Side-chain choices for a minibinder against bacterial orotate phosphoribosyltransferase

This site on bacterial orotate phosphoribosyltransferase posed a problem of mixed chemistry. Valine, isoleucine and phenylalanine side chains lay among acidic residues and exposed backbone, so a binder had to cover nonpolar surface while accommodating polar groups.

Target sequence: MDYISLLEQEGALLKGHFLLASGLHSDKYIEKFRILENPKSLEPFIQKMVELSPKVDWVIGPTLGGAIIAFELARVLGVRSAYSERNGEGRVLRRGFNIKEKDSILIVDDILTTGGSITDAIVSIEKGKILGAVVMIDRSVDDIDFGIPLYSVLHYPINNYKPENCPLCREDIPLTKRGGGRGYGTR

Starting minibinder, 66 residues: NEPDDMTDEELIRRARRFARRAEQGEEVSAEDVERIRRGLESRVERHPGAYRWQFLLDEFRARLRR

A model of the two together, with the target as the first chain:
Amino acid sequence: MDYISLLEQEGALLKGHFLLASGLHSDKYIEKFRILENPKSLEPFIQKMVELSPKVDWVIGPTLGGAIIAFELARVLGVRSAYSERNGEGRVLRRGFNIKEKDSILIVDDILTTGGSITDAIVSIEKGKILGAVVMIDRSVDDIDFGIPLYSVLHYPINNYKPENCPLCREDIPLTKRGGGRGYGTR
Amino acid sequence: NEPDDMTDEELIRRARRFARRAEQGEEVSAEDVERIRRGLESRVERHPGAYRWQFLLDEFRARLRR
């Protein structure tokens, strides 16, 4: 499967000069909602996750993208799904998901950047054995070690730049603002 | 001192903040380090099946470079 072509066809991989919510700059931006909004486009990623992942009782992901992927993967696997929500600086499971101490868990997420969301999800899970994590896109440029197996459907490193060190700024390419749209569409 | 008076949430917050501060090269008091360590070790002992506590303890120890 050519996942990069799929991302491009769906308008999910953009090239330019982007101002991210972090204040950093990048020459690429992944508009994950172009995939997450279309179950047909998400399907190849889900099928690959089925191939990569260990057998589990629960699939759990951080909101919002991780929660969407967790439900769809759990549906295909015939298991249960849950999600962790932001709570201050971290995340919690709030909905009374009935996870037992003997249950096995797969963590999923949409995009791996620094690993903060996956770390927060790990910490939010009070019961069960976490067997691994699987992500749709690993855009990280460094190795990230969570102490559990990490799988990715696509590894596509994307550099972030501080404004003072941005090569696109040096070329006077205009900035386009991205980020902050996660979960805020009243649409 | 054996203060296990922190809630799980406060201990998690302090452990996560320690990891960020240590990565950035900031100093953390020996008293705070010891409180976090004791808290995490206590949770691992009382909840050996809860992966989150072992995960946090392992991360904490790695940051101490012991």

All structures and binding outcomes here were computed, and none was measured. Each step altered the incumbent, the best design up to that point.

Step 1 put proline in place of the binder's Glu2, glutamine in place of Tyr51 and glutamine in place of Glu59. The set was predicted to strengthen binding and was carried forward. On helix 3, Tyr51 had rested against target Ile122, Ile130 and Ile148 and hydrogen-bonded to the Phe146 backbone. Gln51 instead contacted target Ile130 and bonded to its backbone, while Gln59 added a bond to the target's Asp145 backbone. Loop position 2 made no lasting contact either way. No single substitution could be credited.

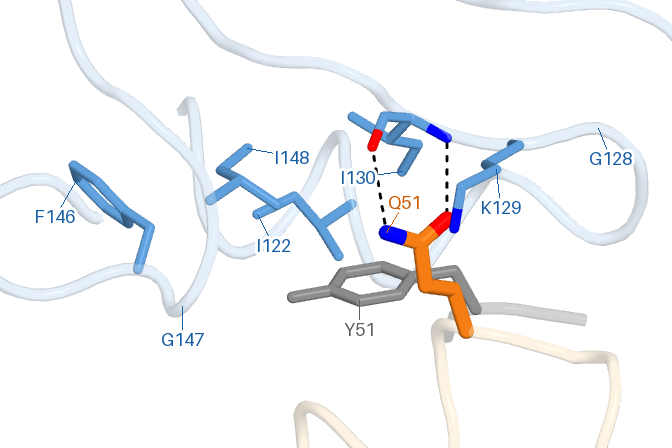
Glutamine (orange) in place of Tyr51 (gray), with target residues including Ile122, Ile130 and Phe146 in blue. Dashes in these pictures mark polar contacts in a single prediction; a bond that most other predictions lack is treated as absent in the text.

In step 2, valine in place of Arg52 was strongly disfavored by the calculation. This helix 3 arginine had lain against target Val123 and Glu126, hydrogen-bonding to the backbone of the first and forming a salt bridge with the second. The variant could not be placed reliably, plausibly because valine lacks both the reach and the polar tip.

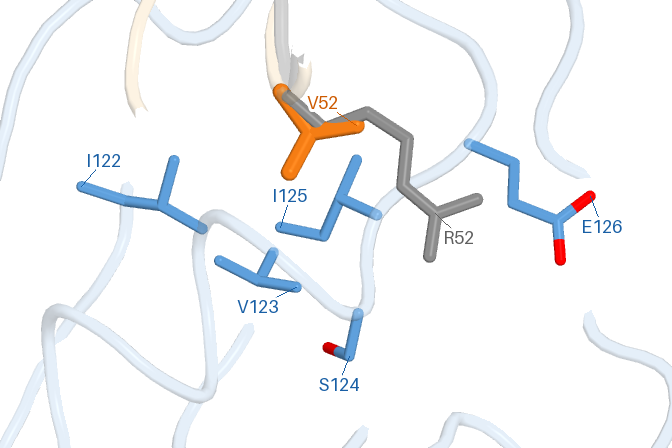
Valine in place of Arg52, overlaid on the earlier pose beside target Val123 and Glu126.

Step 3 combined asparagine in place of Arg16, asparagine in place of Gln51 and leucine in place of Phe55. The modelled interaction got much weaker, with no dependable bound arrangement. Arg16 on helix 1 had paired with target Asp120, and Phe55 on helix 3 had covered target Thr119, Ile122, Val123 and Phe146. Shrinking three contacting side chains together left the cause unresolved.

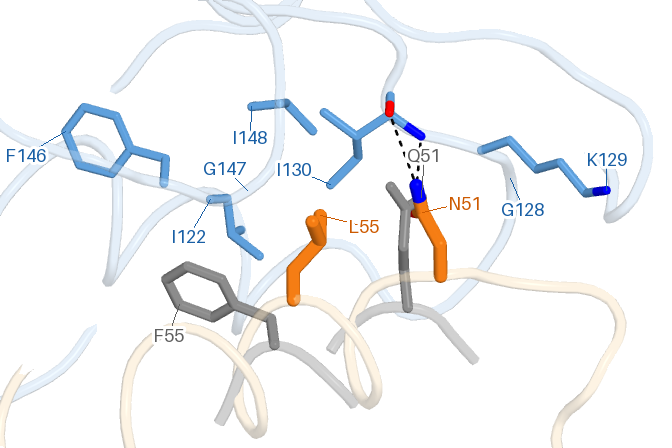
Leucine in place of Phe55 and asparagine in place of Gln51, near target Ile122, Ile130 and Phe146.

Histidine in place of Gln59, step 4, was predicted to be neutral, and the incumbent stayed. The hydrogen bond to the target's Asp145 backbone disappeared without replacement, suggesting that it had contributed little.

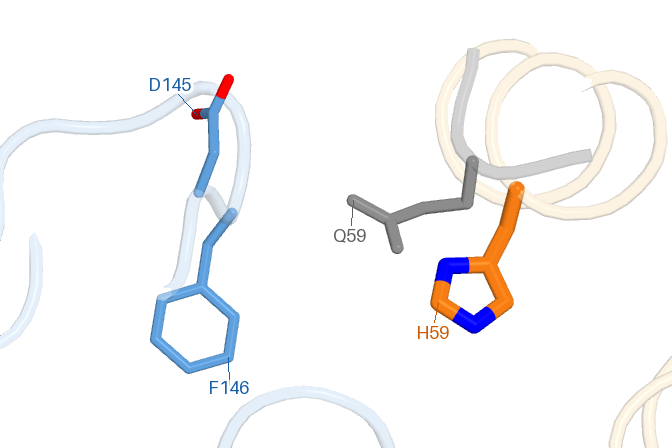
Histidine in place of Gln59, with target Asp145 and Phe146.

Step 5, tyrosine in place of Arg52, was predicted to weaken binding greatly. No trustworthy complex emerged. A large ring with a hydroxyl apparently could not stand in for the flexible, charged arginine at target Val123 and Glu126.

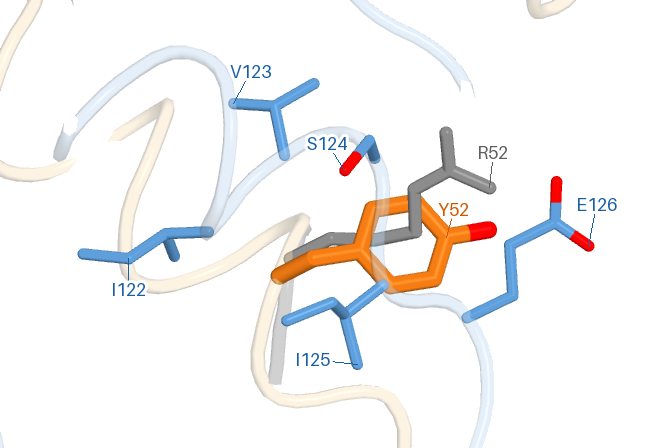
Tyrosine in place of Arg52, near target Val123 and Glu126.

Step 6 put aspartate in place of Arg13, which was predicted to be beneficial and joined the incumbent. The helix 1 arginine had only grazed target Glu89, and aspartate made no persistent contact, but the binder's Arg16 now settled against Glu89. The benefit may have been indirect, with a nearby negative charge helping to position Arg16.

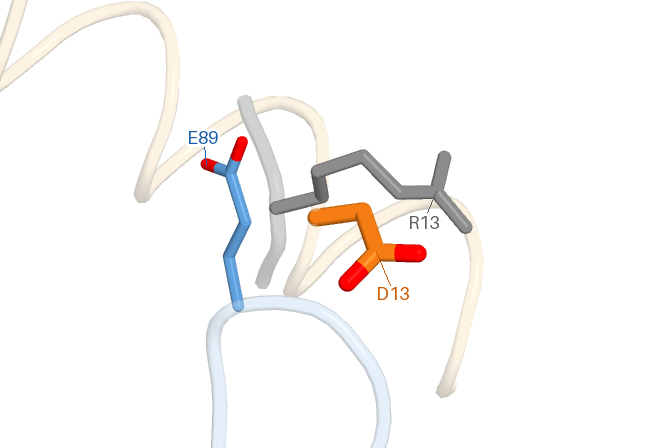
Aspartate in place of Arg13, with target Glu89.

With histidine in place of Leu56 in step 7, the modelled interaction became far weaker. Leucine on helix 3 had sat against target Val123, and the variant's placement was uncertain. A polar ring was probably a poor partner for valine's methyl groups.

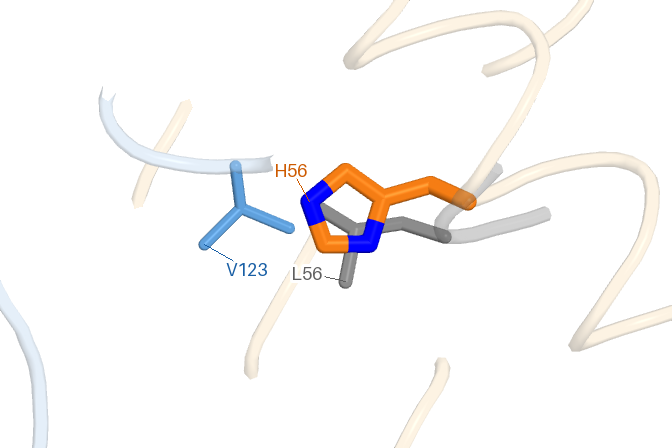
Histidine in place of Leu56, beside target Val123.

Arginine in place of Gln51, step 8, was predicted to be highly deleterious. Arginine hydrogen-bonded to the target's Gly147 backbone but gave up both the bond and the packing at Ile130. The longer, charged side chain seemed ill suited to the spot glutamine had occupied.

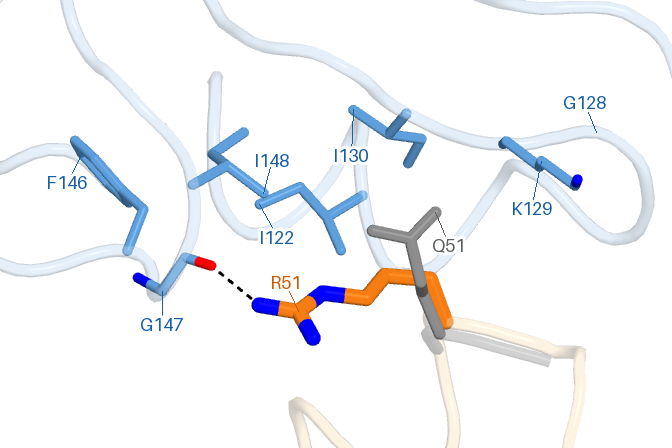
Arginine in place of Gln51, with target Ile130 and Gly147.

Step 9 brought methionine in place of Ile12, histidine in place of Arg52 and glycine in place of Gln59. The calculation heavily disfavored the set and found no convincing binding geometry. Ile12 on helix 1 and Arg52 had both contacted target Val123, while Gln59 by now only brushed target Thr119. Losing Arg52 was a likely cause, given the earlier steps, although glycine can also destabilize a helix.

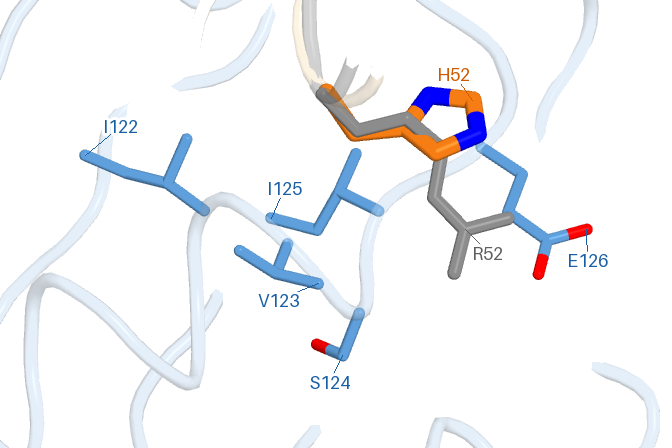
Histidine in place of Arg52, near target Val123 and Glu126.

In step 10, glutamine in place of Arg16 was predicted to weaken binding. Arginine had lain across target Glu89 and Gly90 and formed a salt bridge with Asp120. The shorter, neutral glutamine merely skimmed those residues and Val123, so lost packing and lost charge pairing may both have mattered.

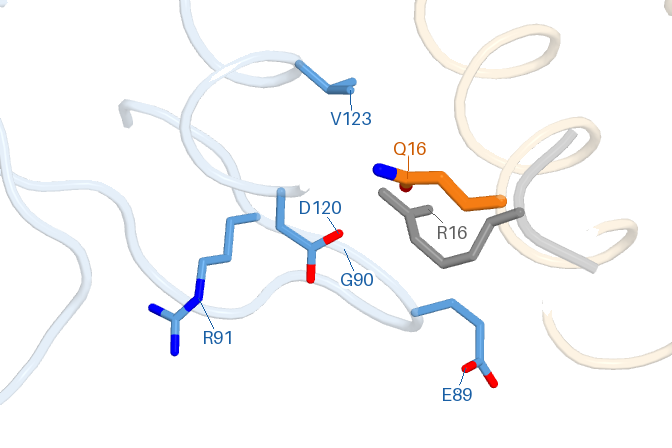
Glutamine in place of Arg16, with target Glu89, Gly90 and Asp120.

Step 11, phenylalanine in place of Arg16, was disfavored by the calculation. The ring covered target Glu89, Gly90 and Val123 but offered Asp120 no polar partner, and the salt bridge between binder Arg52 and target Glu126 also vanished. Packing alone appeared insufficient here.

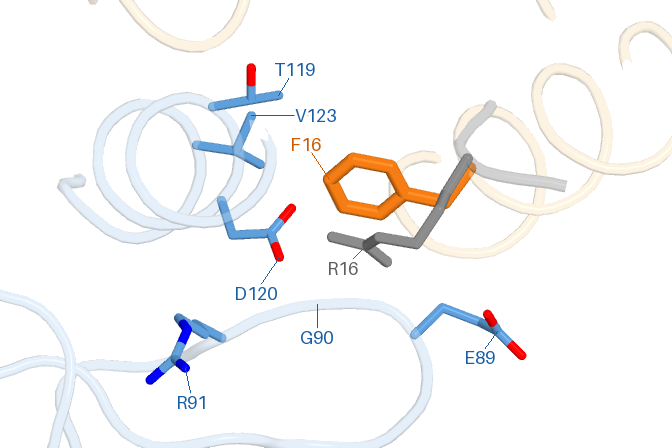
Phenylalanine in place of Arg16, with target Glu89, Gly90, Asp120 and Val123.

Step 12 introduced arginine in place of Glu9, threonine in place of Ile12 and tryptophan in place of Phe55. Together they were predicted to weaken binding sharply. On helix 1, Arg9 bonded to the backbone of target Asn87, which glutamate had scarcely reached, and Thr12 still met target Val123. Trp55 kept target Thr119, Ile122 and Val123 but traded packing against Phe146 for a backbone hydrogen bond. The binder's Arg16 also lost its packing against target Glu89. These modest shifts did not readily explain so large a decline.

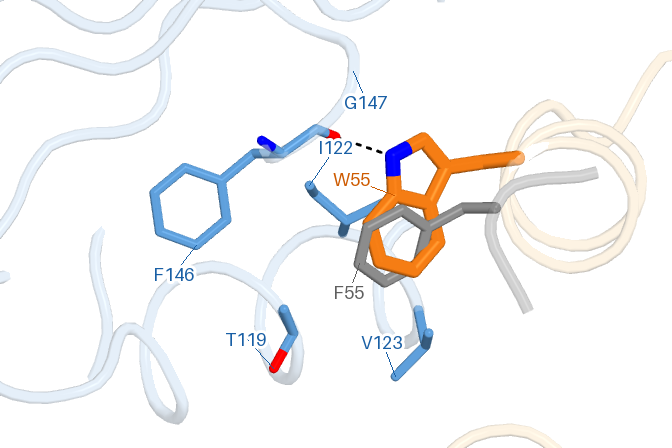
Tryptophan in place of Phe55, among target Thr119, Ile122, Val123 and Phe146.

Step 13 put asparagine in place of Gln51, tyrosine in place of Leu56 and alanine in place of Gln59. The modelled interaction got much weaker, and the binder had no well-defined position. Asparagine may have fallen short of target Ile130, or tyrosine may have crowded target Val123, but neither was tested alone.

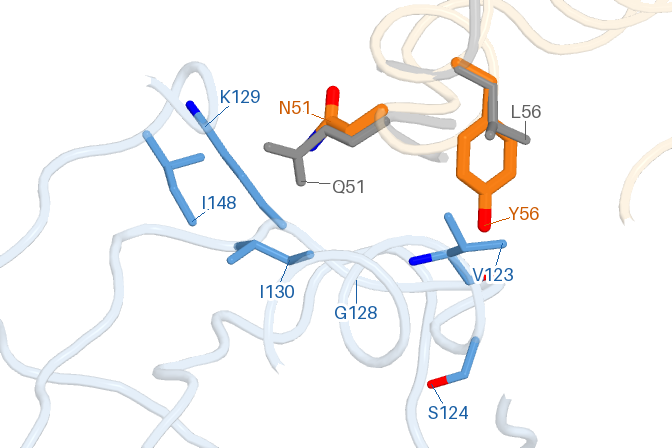
Tyrosine in place of Leu56 and asparagine in place of Gln51, overlaid on the earlier pose near target Val123 and Ile130.

Glutamate in place of Arg52, step 14, was predicted to be severely deleterious. No reliable complex was obtained. A carboxylate cannot donate arginine's hydrogen bond to the target's Val123 backbone, and it would presumably repel Glu126.

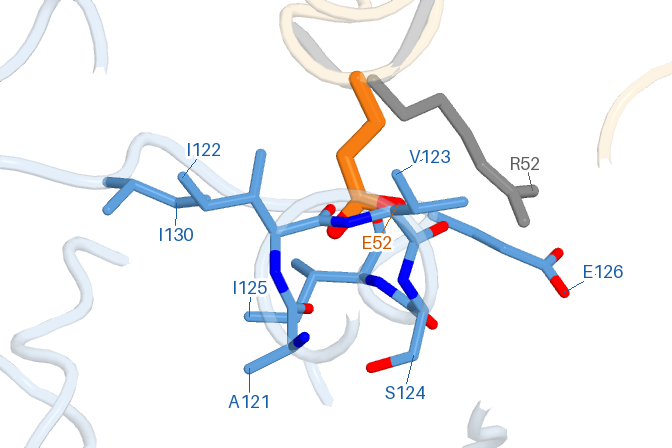
Glutamate in place of Arg52, overlaid on the earlier pose beside target Val123 and Glu126.

In step 15, tyrosine in place of Arg16 was predicted to strengthen binding and was kept. Tyrosine lay against target Glu89, Gly90 and Asp120, replacing the salt bridge to Asp120 with a hydrogen bond. Since phenylalanine had been disfavored, the hydroxyl probably made the difference. Binder Arg52 again lost its salt bridge to target Glu126, suggesting that this pairing was dispensable and did not by itself explain step 11.

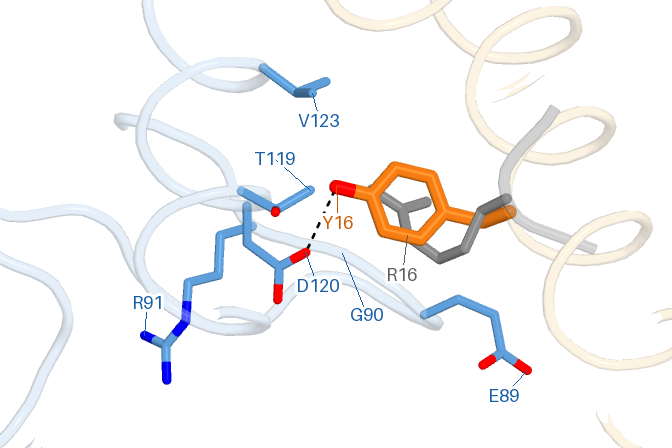
Tyrosine in place of Arg16, with target Glu89, Gly90 and Asp120.

This last incumbent was the best design overall, carrying Pro2, Asp13, Tyr16, Gln51 and Gln59. Its interface was modelled with confidence, and the calculation favored it by a wide margin over the start.

Final sequence: NPPDDMTDEELIDRAYRFARRAEQGEEVSAEDVERIRRGLESRVERHPGAQRWQFLLDQFRARLRR

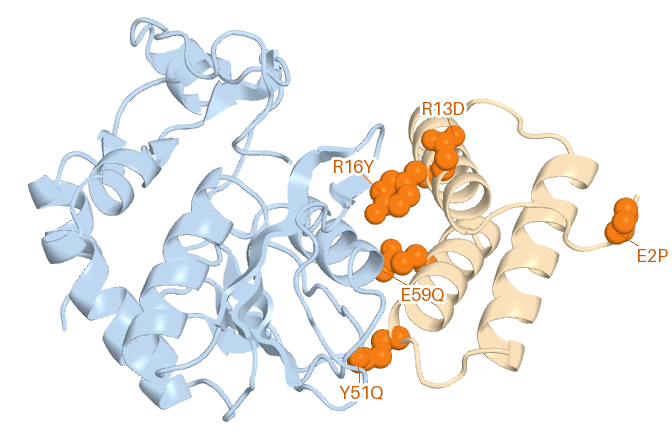
The final complex, with the target pale blue, the binder pale orange and side chains that differ from the start as orange spheres.

The predictions favored a nonpolar center, with binder Ile12, Phe55 and Leu56 gathered around target Val123, and Phe55 extending to target Thr119, Ile122 and Phe146. Around it they favored side chains that both packed and hydrogen-bonded: Arg52 to the target's Val123 backbone, Gln51 to its Ile130 backbone and Tyr16 to its Asp120. Binder Arg20 paired with target Glu89 but was never varied, while position 13 did better with aspartate and position 59 tolerated histidine. The choices to avoid, by these calculations, were replacing Arg52, putting histidine at 56 or arginine at 51, and giving position 16 a side chain that made no polar bond to target Asp120.